Side-chain replacements in an antibody Fv directed at a FeoA-like domain

The target was the ferrous iron transporter FeoA-like domain-containing protein.

Target sequence: MEQSILSELAVKGDCKVLKIAGDRAIKKRLLEMGFVKGTEIYVEKVAPLGDPMELVLKGYHLSLRRDEAKHVFIEKL

Starting Fv, numbered sequentially along each chain: VH: QVQLVQSGAEVKKPGASVKVSCKASGYTFTINVINWVRQAPGQGLEWMGWIYPKLGLTNYAQKVQGRVTMTADTSTSTAYMDLRSLRSDDTAVYYCARNELDEDTYTLISMDVWGQGTTVTVSS VL: DIVMTQTPLSLSVTPGQPASISCKSSQSLLNRFGENLLYWYLQKPGQPPQLLIYEASNRASGVPDRFSGSGSGTDFTLKISRVEAEDVGIYYCMQDTPTPPTFGQGTKVEIK

Predicted starting complex, target first:
């Protein structure tokens, strides 16, 4: 299986969440956004300056900065 | 103290639907994923899907995609699994099982506590 | 999907003797953090499955120390150092990596 971090996933890439890392505040916020193990994520686009990333999580859209996304560990699909 | 209590046995005809409940107690329901796993008579365990109660996020096994809906009521700490268009090979014991997430360390343990099971019999 | 293969499928053990169950996965269960996402469950007669071992080698709370798990990657073993009457049931390995979780076929352990 191909493991990576979300901040490095290419536009139009698909993945599943493996786990989250970082300090407690980052983990809590990522959990509140739905980044639980097994969540499917699609990178829809990135903003013109390359940040934030625009993601789709099971039918809803979410903006996430790369410095947050680097804490989301993934398995590429 | 952590407990999952499921609804009682069901007997159904082919083509009907069944909705099994799973009431949680003794832990923070909203942030801990609930899996649904079934076991046909004399057979092994088959994962059906999970729900993340806080956001209602779901992930379904391919074999039941389109026939299953998993929901959660956070006000009652109860998860539900609704399986539609029942057929005889849906006869099984249906279990709910939580994934434990430690709120301080964010350590995850998959399917650490299971409900007692709900027998669903589909017969023509 | 990751296929989980258990051997043996059935095991008769004299009380007090050791038992060993193998579980092999079709793909590595080792993640970049060095964790093997492999779990062992016991289903006693008439009961739901109960967790014995998480992440290949960690005993769940309340599980006797006669149960131990080992292995890495694709090859895993559950050992019972001295089988007791209450250990009778069906043992399952499971992976959650996080492809769809899958279980082995089960190993029935009986006392002879």
């Amino acid at each position: 299986m191909e493991q990576s971090i979300l901040s490095e996933l290419a536009v139009k890439g698909d993945c599943k969440v493996l786990k989250i890392a970082g300090d407690r505040a980052i983990k809590k916020r990522l959990l509140e956004m739905g980044f639980v193990k097994g969540t499917e994520i699609y990178v829809e686009k990135v903003a013109p300056l390359g940040d934030p990333m625009e993601l789709v999580l099971k039918g809803y859209h979410l903006s996430l900065r790369r410095d947050e996304a680097k804490h989301v560990f993934i398995e590429k699909l | 103290q952590v407990q999952l209590v499921q609804s009682g046995a069901e007997v159904k005809k082919p083509g009907a639907s069944v909705k099994v409940s799973c009431k949680a107690s003794g832990y923070t329901f909203t942030i801990n994923v609930i899996n649904w796993v079934r076991q046909a008579p004399g057979q092994g365990l088959e994962w059906m899907g999970w729900i993340y109660p806080k956001l209602g996020l779901t992930n379904y096994a391919q074999k039941v995609q389109g026939r299953v809906t998993m929901t959660a009521d956070t006000s009652t700490s109860t998860a539900y699994m609704d399986l539609r268009s029942l057929r005889s090979d849906d006869t099984a014991v249906y279990y709910c099982a939580r994934n434990e997430l430690d709120e301080d360390t964010y350590t995850l343990i998959s399917m650490d506590v299971w409900g007692q099971g709900t027998t669903v019999t589909v017969s023509s | 999907d990751i296929v989980m293969t258990q051997t043996p499928l059935s095991l008769s053990v004299t009380p007090g003797q050791p038992a060993s169950i193998s579980c092999k996965s079709s793909q590595s269960l080792l993640n970049r953090f060095g964790e093997n996402l492999l779990y062992w469950y016991l289903q006693k007669p008439g009961q739901p499955p109960q967790l014995l071992i998480y992440e290949a080698s960690n005993r769940a709370s309340g599980v006797p120390d006669r149960f131990s798990g080992s292995g890495s990657g694709t090859d895993f073993t559950l050992k019972i150092s001295r089988v007791e009457a209450e250990d009778v049931g069906i043992y399952y390995c499971m992976q959650d990596t996080p492809t769809p979780p899958t279980f082995g076929q089960g190993t029935k352990v009986e006392i002879k």

All structures and binding effects described here were computed rather than measured.

According to the model, heavy-chain Tyr52Asp + light-chain Phe33Glu + Pro98Leu likely diminished binding greatly relative to the starting design, the first incumbent. No reliable complex emerged. Tyr52 had hydrogen-bonded to the backbone of target Leu31 and lain against Gly34 and Val36, Phe33 had met target Lys19 and Phe73, and Pro98 had covered target Lys16 to Leu18. Placing carboxylates against partly nonpolar surfaces may have been costly.

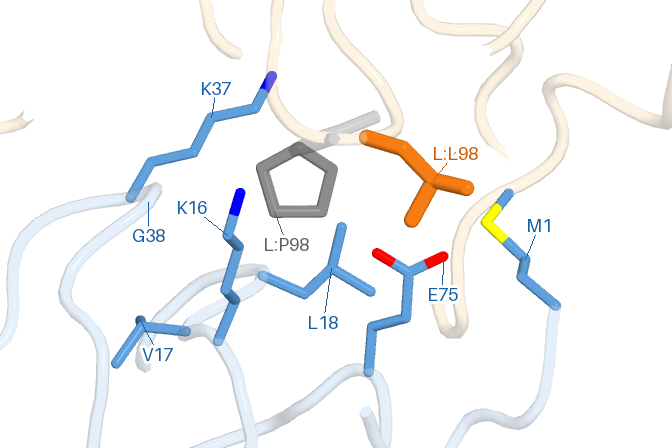
Light-chain Pro98Leu overlaid on the earlier pose near target Lys16, Val17, Leu18 and Glu75, with the old side chain gray, the new one orange and target residues blue. Only one of the repeated predictions is pictured each time, with dashes for its possible hydrogen bonds; the text counts only contacts that most of the models share.

Light-chain Leu37Glu + Asp96Thr + Pro98Val, compared with the incumbent, produced far looser predicted binding. Leu37 had only grazed the target, while the Asp96 backbone had hydrogen-bonded to target Lys37. Valine lacks the proline ring that probably shaped CDR-L3, but without a dependable pose the cause remained uncertain.

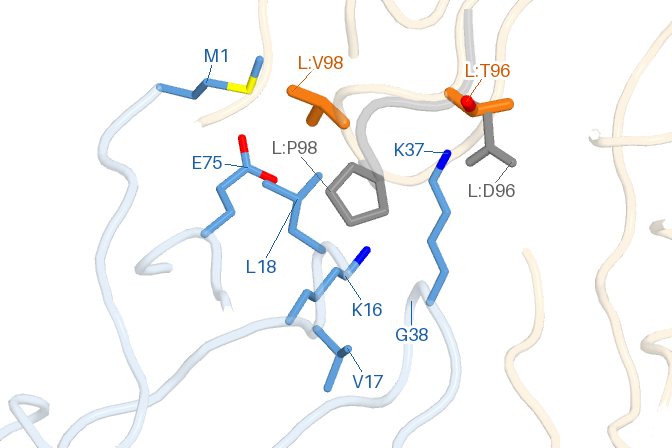
Light-chain Pro98Val + Asp96Thr overlaid on the earlier pose near target Lys16, Leu18, Lys37 and Glu75.

Light-chain Arg32Ile + Leu37Met pushed predicted binding upward, and this design became the incumbent. In CDR-L1, Ile32 kept arginine's backbone hydrogen bond to target Gln3 and its packing against Gln3 and Phe73, but gave up a bond to the Ser4 backbone. Met37 stayed peripheral. A nonpolar side chain may have suited the Phe73 ring, although neither replacement was tested alone.

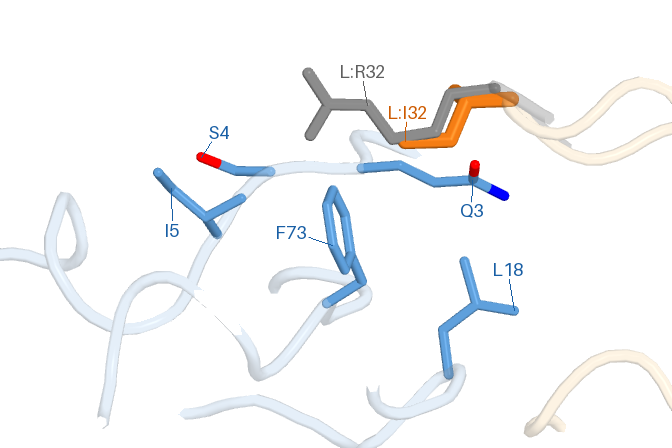
Light-chain Arg32Ile beside target Gln3, Ser4 and Phe73.

The binder with heavy-chain Tyr106Ala + light-chain Pro98Val was predicted to underperform the incumbent by a wide margin. The model could not place it with confidence. Tyr106, in CDR-H3, had rested on the helical target residues Lys27, Lys28 and Leu31. An aromatic ring can cover leucine and the hydrocarbon stems of lysines, as a methyl group cannot, though losing Pro98 may also have mattered.

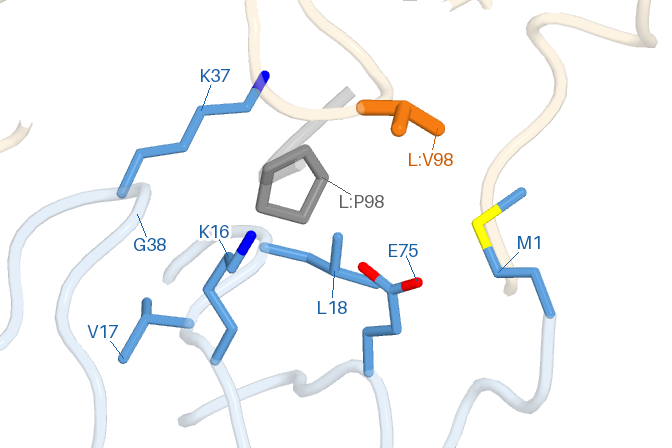
Light-chain Pro98Val near target Lys16, Val17, Leu18 and Glu75.

Predicted binding with heavy-chain Tyr52Glu + Tyr106Asn + light-chain Phe33His worsened sharply. No trustworthy pose was found. Both tyrosines had touched target Leu31, and Phe33 had lain against target Leu18, Lys19 and Phe73. The smaller, more polar substitutes presumably covered these surfaces poorly.

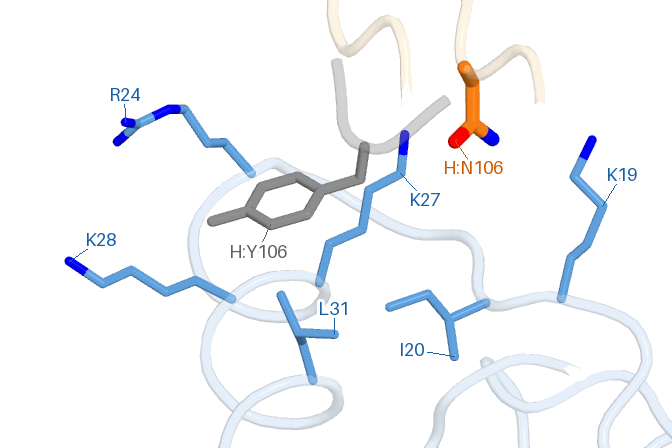
Heavy-chain Tyr106Asn overlaid on the earlier pose near target Lys27, Lys28 and Leu31.

The model indicated that heavy-chain Glu103Tyr + Tyr106His + light-chain Gln27Tyr likely weakened binding substantially. The binder's placement was again unresolved. Glu103 had only brushed target Arg24, and Gln27 target Met1, so suspicion fell on the loss of Tyr106 from the helix. Added bulk at the margins or loss of an acid near Arg24 could also have contributed.

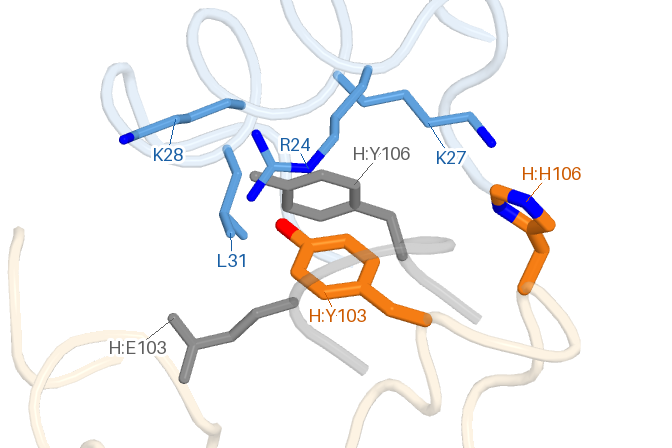
Heavy-chain Tyr106His + Glu103Tyr overlaid on the earlier pose near target Arg24, Lys27, Lys28 and Leu31.

Set against the incumbent, heavy-chain Trp50Met + Leu101Val + light-chain Pro98Leu gave much looser modelled binding. Met50 reached target Gly38 but not Val36 or Thr39, which the broad indole had covered, and the shorter Val101 scarcely met target Leu31. Leu98 touched target Met1 and Glu75 but lost proline's backbone hydrogen bond to Lys16 and its packing on Val17, Leu18 and Lys37. Contacts gained elsewhere apparently could not compensate.

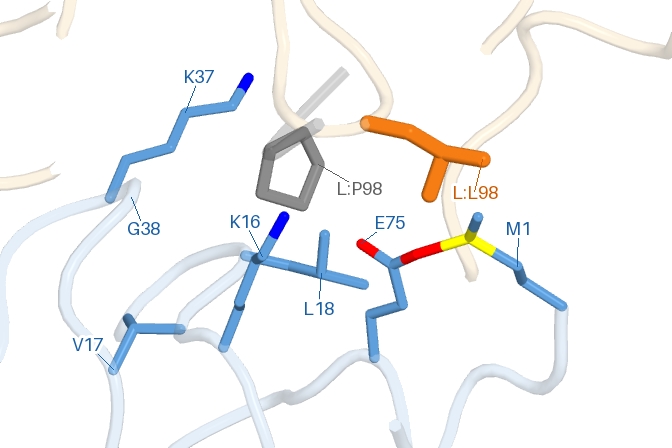
Light-chain Pro98Leu among target Met1, Lys16, Val17, Leu18 and Glu75.

Heavy-chain Tyr52Arg + Asn59Gln + light-chain Phe33Gln drove predicted binding steeply downward. No credible complex was obtained. Asn59 had hydrogen-bonded to the backbone of target Gly38, an interaction sensitive to side-chain length. Arginine, like the acids before it, was probably a poor substitute for the Tyr52 ring beside target Leu31 and Val36.

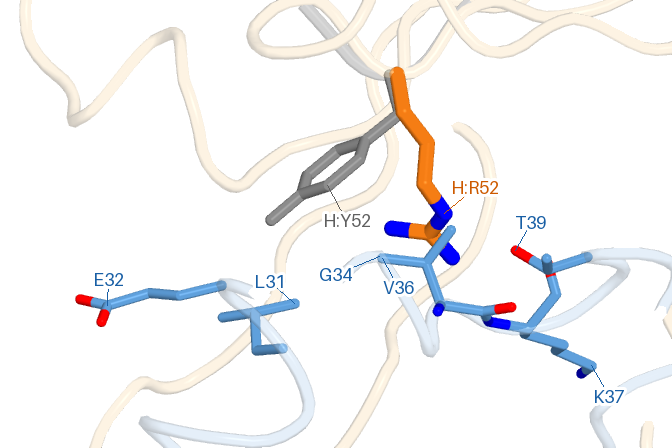
Heavy-chain Tyr52Arg overlaid on the earlier pose near target Leu31, Gly34 and Val36.

The binder with light-chain Asn31Thr + Phe33Leu + Thr99Gly was predicted to outbind the incumbent, and replaced it. Thr31 still touched target Leu18, and Leu33 retained target Lys19 and Phe73, suggesting that position 33 did not require a ring. Gly99 remained marginal. Heavy-chain Leu57 gained target Lys58, but other heavy-chain packing was lost, and the contacts did not explain the improvement.

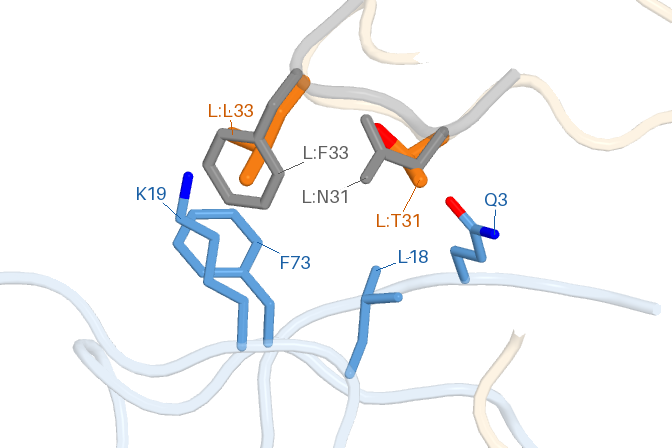
Light-chain Phe33Leu + Asn31Thr beside target Leu18, Lys19 and Phe73.

Modelled binding with heavy-chain Leu55Pro + Leu101Met + light-chain Ile32Gln deteriorated severely. Gln32 restored the hydrogen bond to the target Ser4 backbone, and Met101 still met target Leu31. However, Pro55 lost leucine's packing on target Met33, while heavy-chain Ile31 and Lys54 parted from target Leu31 and Glu32. Proline may have distorted CDR-H2.

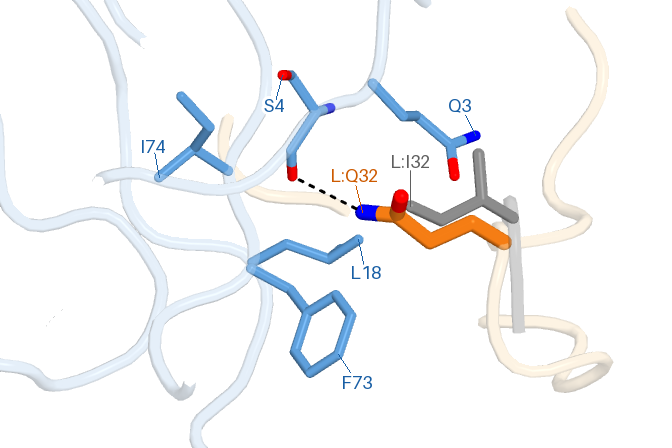
Light-chain Ile32Gln beside target Gln3, Ser4 and Phe73.

By the model's account, heavy-chain Leu101Tyr + Thr107Glu + light-chain Ile32Leu likely enhanced binding, and the design became the incumbent. Tyr101 kept target Leu31, extended to Val36 and hydrogen-bonded to the Lys37 backbone. Thr107 had made no stable contact, whereas Glu107 formed salt bridges with target Lys19 and Lys27. These CDR-H3 gains plausibly outweighed the losses, which included Leu32's contact with target Phe73 and the salt bridge from heavy-chain Asp104 to target Arg24.

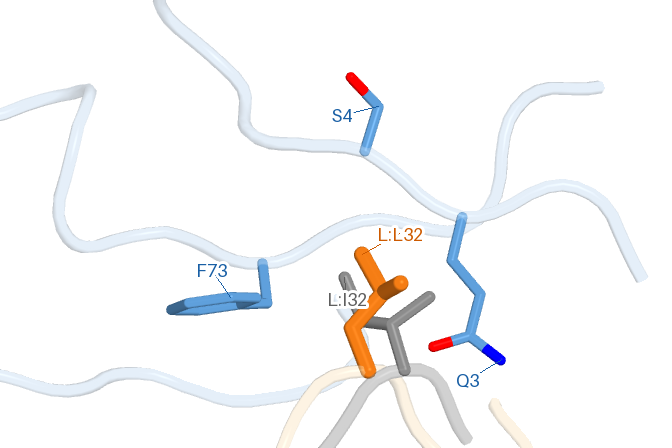
Light-chain Ile32Leu beside target Gln3, Ser4 and Phe73.

Relative to the incumbent, heavy-chain Tyr52Leu + Tyr106Asp + light-chain Leu32Gly yielded far looser predicted binding. The model settled on no reliable pose. Leucine could not supply Tyr52's hydrogen bond to target Leu31, and glycine had no side chain to lay against target Gln3. Aspartate complemented the charge of target Arg24, Lys27 and Lys28, but probably could not replace Tyr106's packing there.

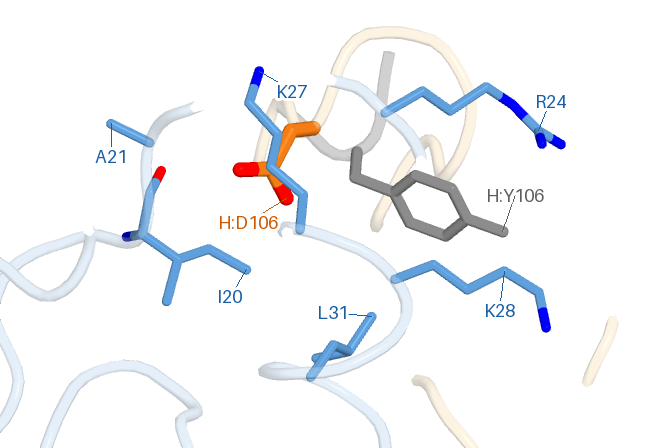
Heavy-chain Tyr106Asp overlaid on the earlier pose near target Arg24, Lys27, Lys28 and Leu31.

Heavy-chain Leu57Gln + light-chain Leu30His + Pro98His moved predicted binding downward. Gln57 traded packing on target Gly34 and Lys58 for a hydrogen bond to the Gly34 backbone, and His98 traded the target's Lys16 to Leu18 strand for a bond to Glu75. His30 kept its backbone bond to target Gln3, but light-chain Asp96 lost its salt bridge to target Lys37. The new polar contacts seemingly did not repay these losses.

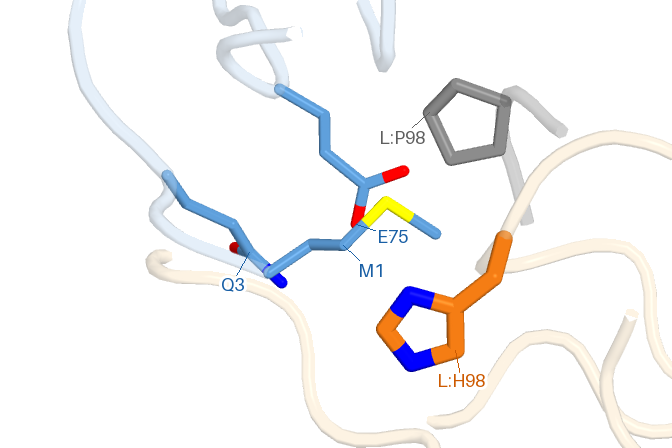
Light-chain Pro98His near target Met1, Gln3 and Glu75, with the old binder overlaid on the new pose.

The binder with heavy-chain Tyr52Phe + Leu55Pro + light-chain Leu32Ile fell short of the incumbent in predicted binding. Phe52 packed against target Leu31, Gly34 and Val36 but, lacking the hydroxyl, made no hydrogen bond. Pro55 touched target Tyr60, and Ile32 regained target Phe73. Heavy-chain Lys54 again left target Glu32, so the proline may have shared responsibility with the missing hydroxyl.

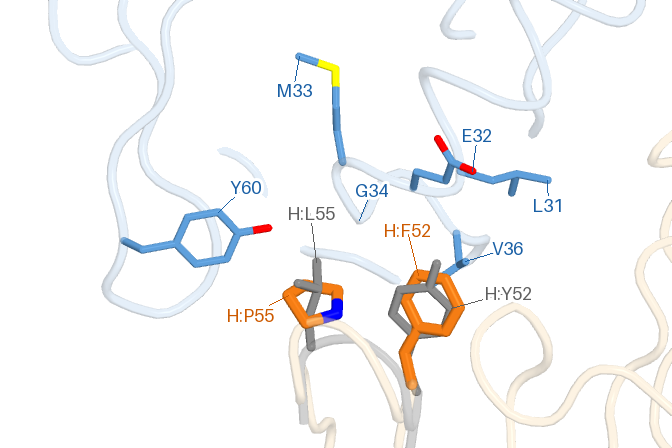
Heavy-chain Tyr52Phe + Leu55Pro beside target Leu31, Glu32, Gly34, Val36 and Tyr60.

Computed binding with heavy-chain Val33Ile + light-chain Leu32Gly + Pro101Ala worsened greatly. Ile33 still touched target Val36, but heavy-chain Trp50 no longer did, perhaps through crowding. Gly32 kept the backbone bond to target Gln3 without the packing. Neither proline nor alanine at light-chain 101 contacted the target steadily, so any effect there was presumably on loop shape.

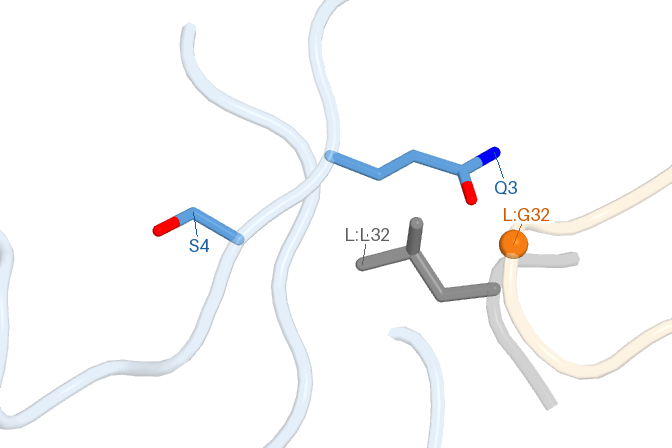
Light-chain Leu32Gly beside target Gln3 and Ser4.

The model suggested that heavy-chain Leu55Thr + Tyr101His + light-chain Pro98Tyr likely diminished binding. Thr55 was as peripheral as leucine had been. His101 kept target Leu31 but lost Val36 and the Lys37 backbone bond. Tyr98 reached target Met1 and hydrogen-bonded to Gln3, yet left Lys16 and Val17, and the light-chain Asp96 salt bridge disappeared. The gains near the target's N-terminus apparently did not offset these losses.

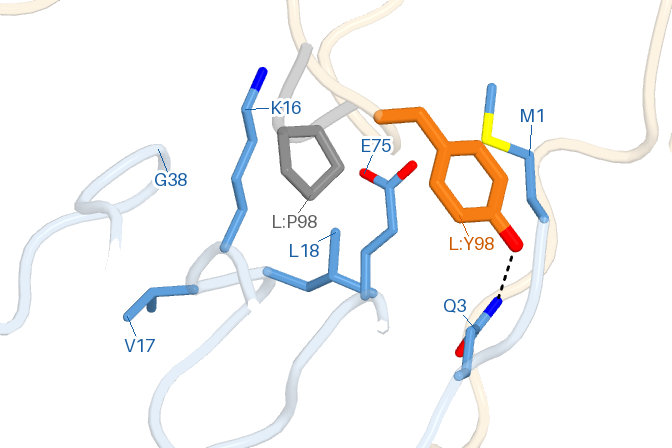
Light-chain Pro98Tyr among target Met1, Gln3, Lys16, Val17, Leu18 and Glu75.

The best design overall carried heavy-chain Leu101Tyr + Thr107Glu and light-chain Asn31Thr + Arg32Leu + Phe33Leu + Leu37Met + Thr99Gly. Its interface was confidently modelled, and its predicted binding far exceeded that of the starting design.

Its sequence was: VH: QVQLVQSGAEVKKPGASVKVSCKASGYTFTINVINWVRQAPGQGLEWMGWIYPKLGLTNYAQKVQGRVTMTADTSTSTAYMDLRSLRSDDTAVYYCARNEYDEDTYELISMDVWGQGTTVTVSS VL: DIVMTQTPLSLSVTPGQPASISCKSSQSLLTLLGENMLYWYLQKPGQPPQLLIYEASNRASGVPDRFSGSGSGTDFTLKISRVEAEDVGIYYCMQDTPGPPTFGQGTKVEIK

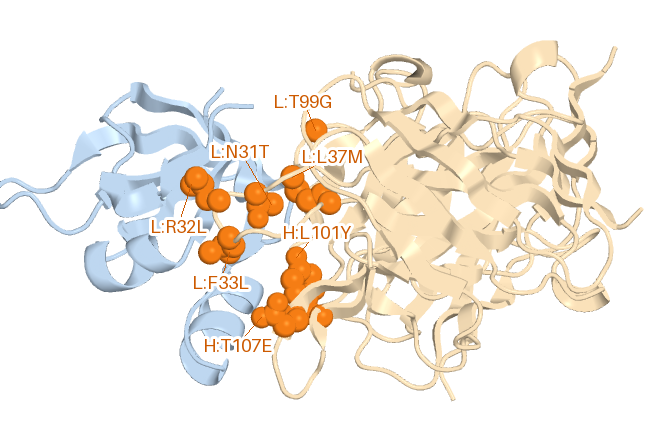
The whole final complex, with the target pale blue, the binder pale orange and side chains differing from the start as orange spheres.

Because replacements always came in groups, the preferences of individual positions remained inferences. The predictions favored large aromatic residues over the target surface from Lys27 to Gly38: heavy-chain Trp50, Tyr106 along the helix, and Tyr52 and Tyr101, which combined packing with hydrogen bonds to the target backbone. They also favored an acid at heavy-chain 107, within reach of target Lys19 and Lys27. In the light chain they favored aliphatic side chains at 32 and 33, facing target Gln3, Lys19 and Phe73, with Asp96 beside target Lys37 and Pro98 against the Lys16 to Leu18 strand. They disfavored designs that replaced heavy-chain Tyr52, Tyr106 or light-chain Pro98, put proline at heavy-chain 55, glycine at light-chain 32 or a polar residue at light-chain 33, or gave up broad packing for an isolated hydrogen bond.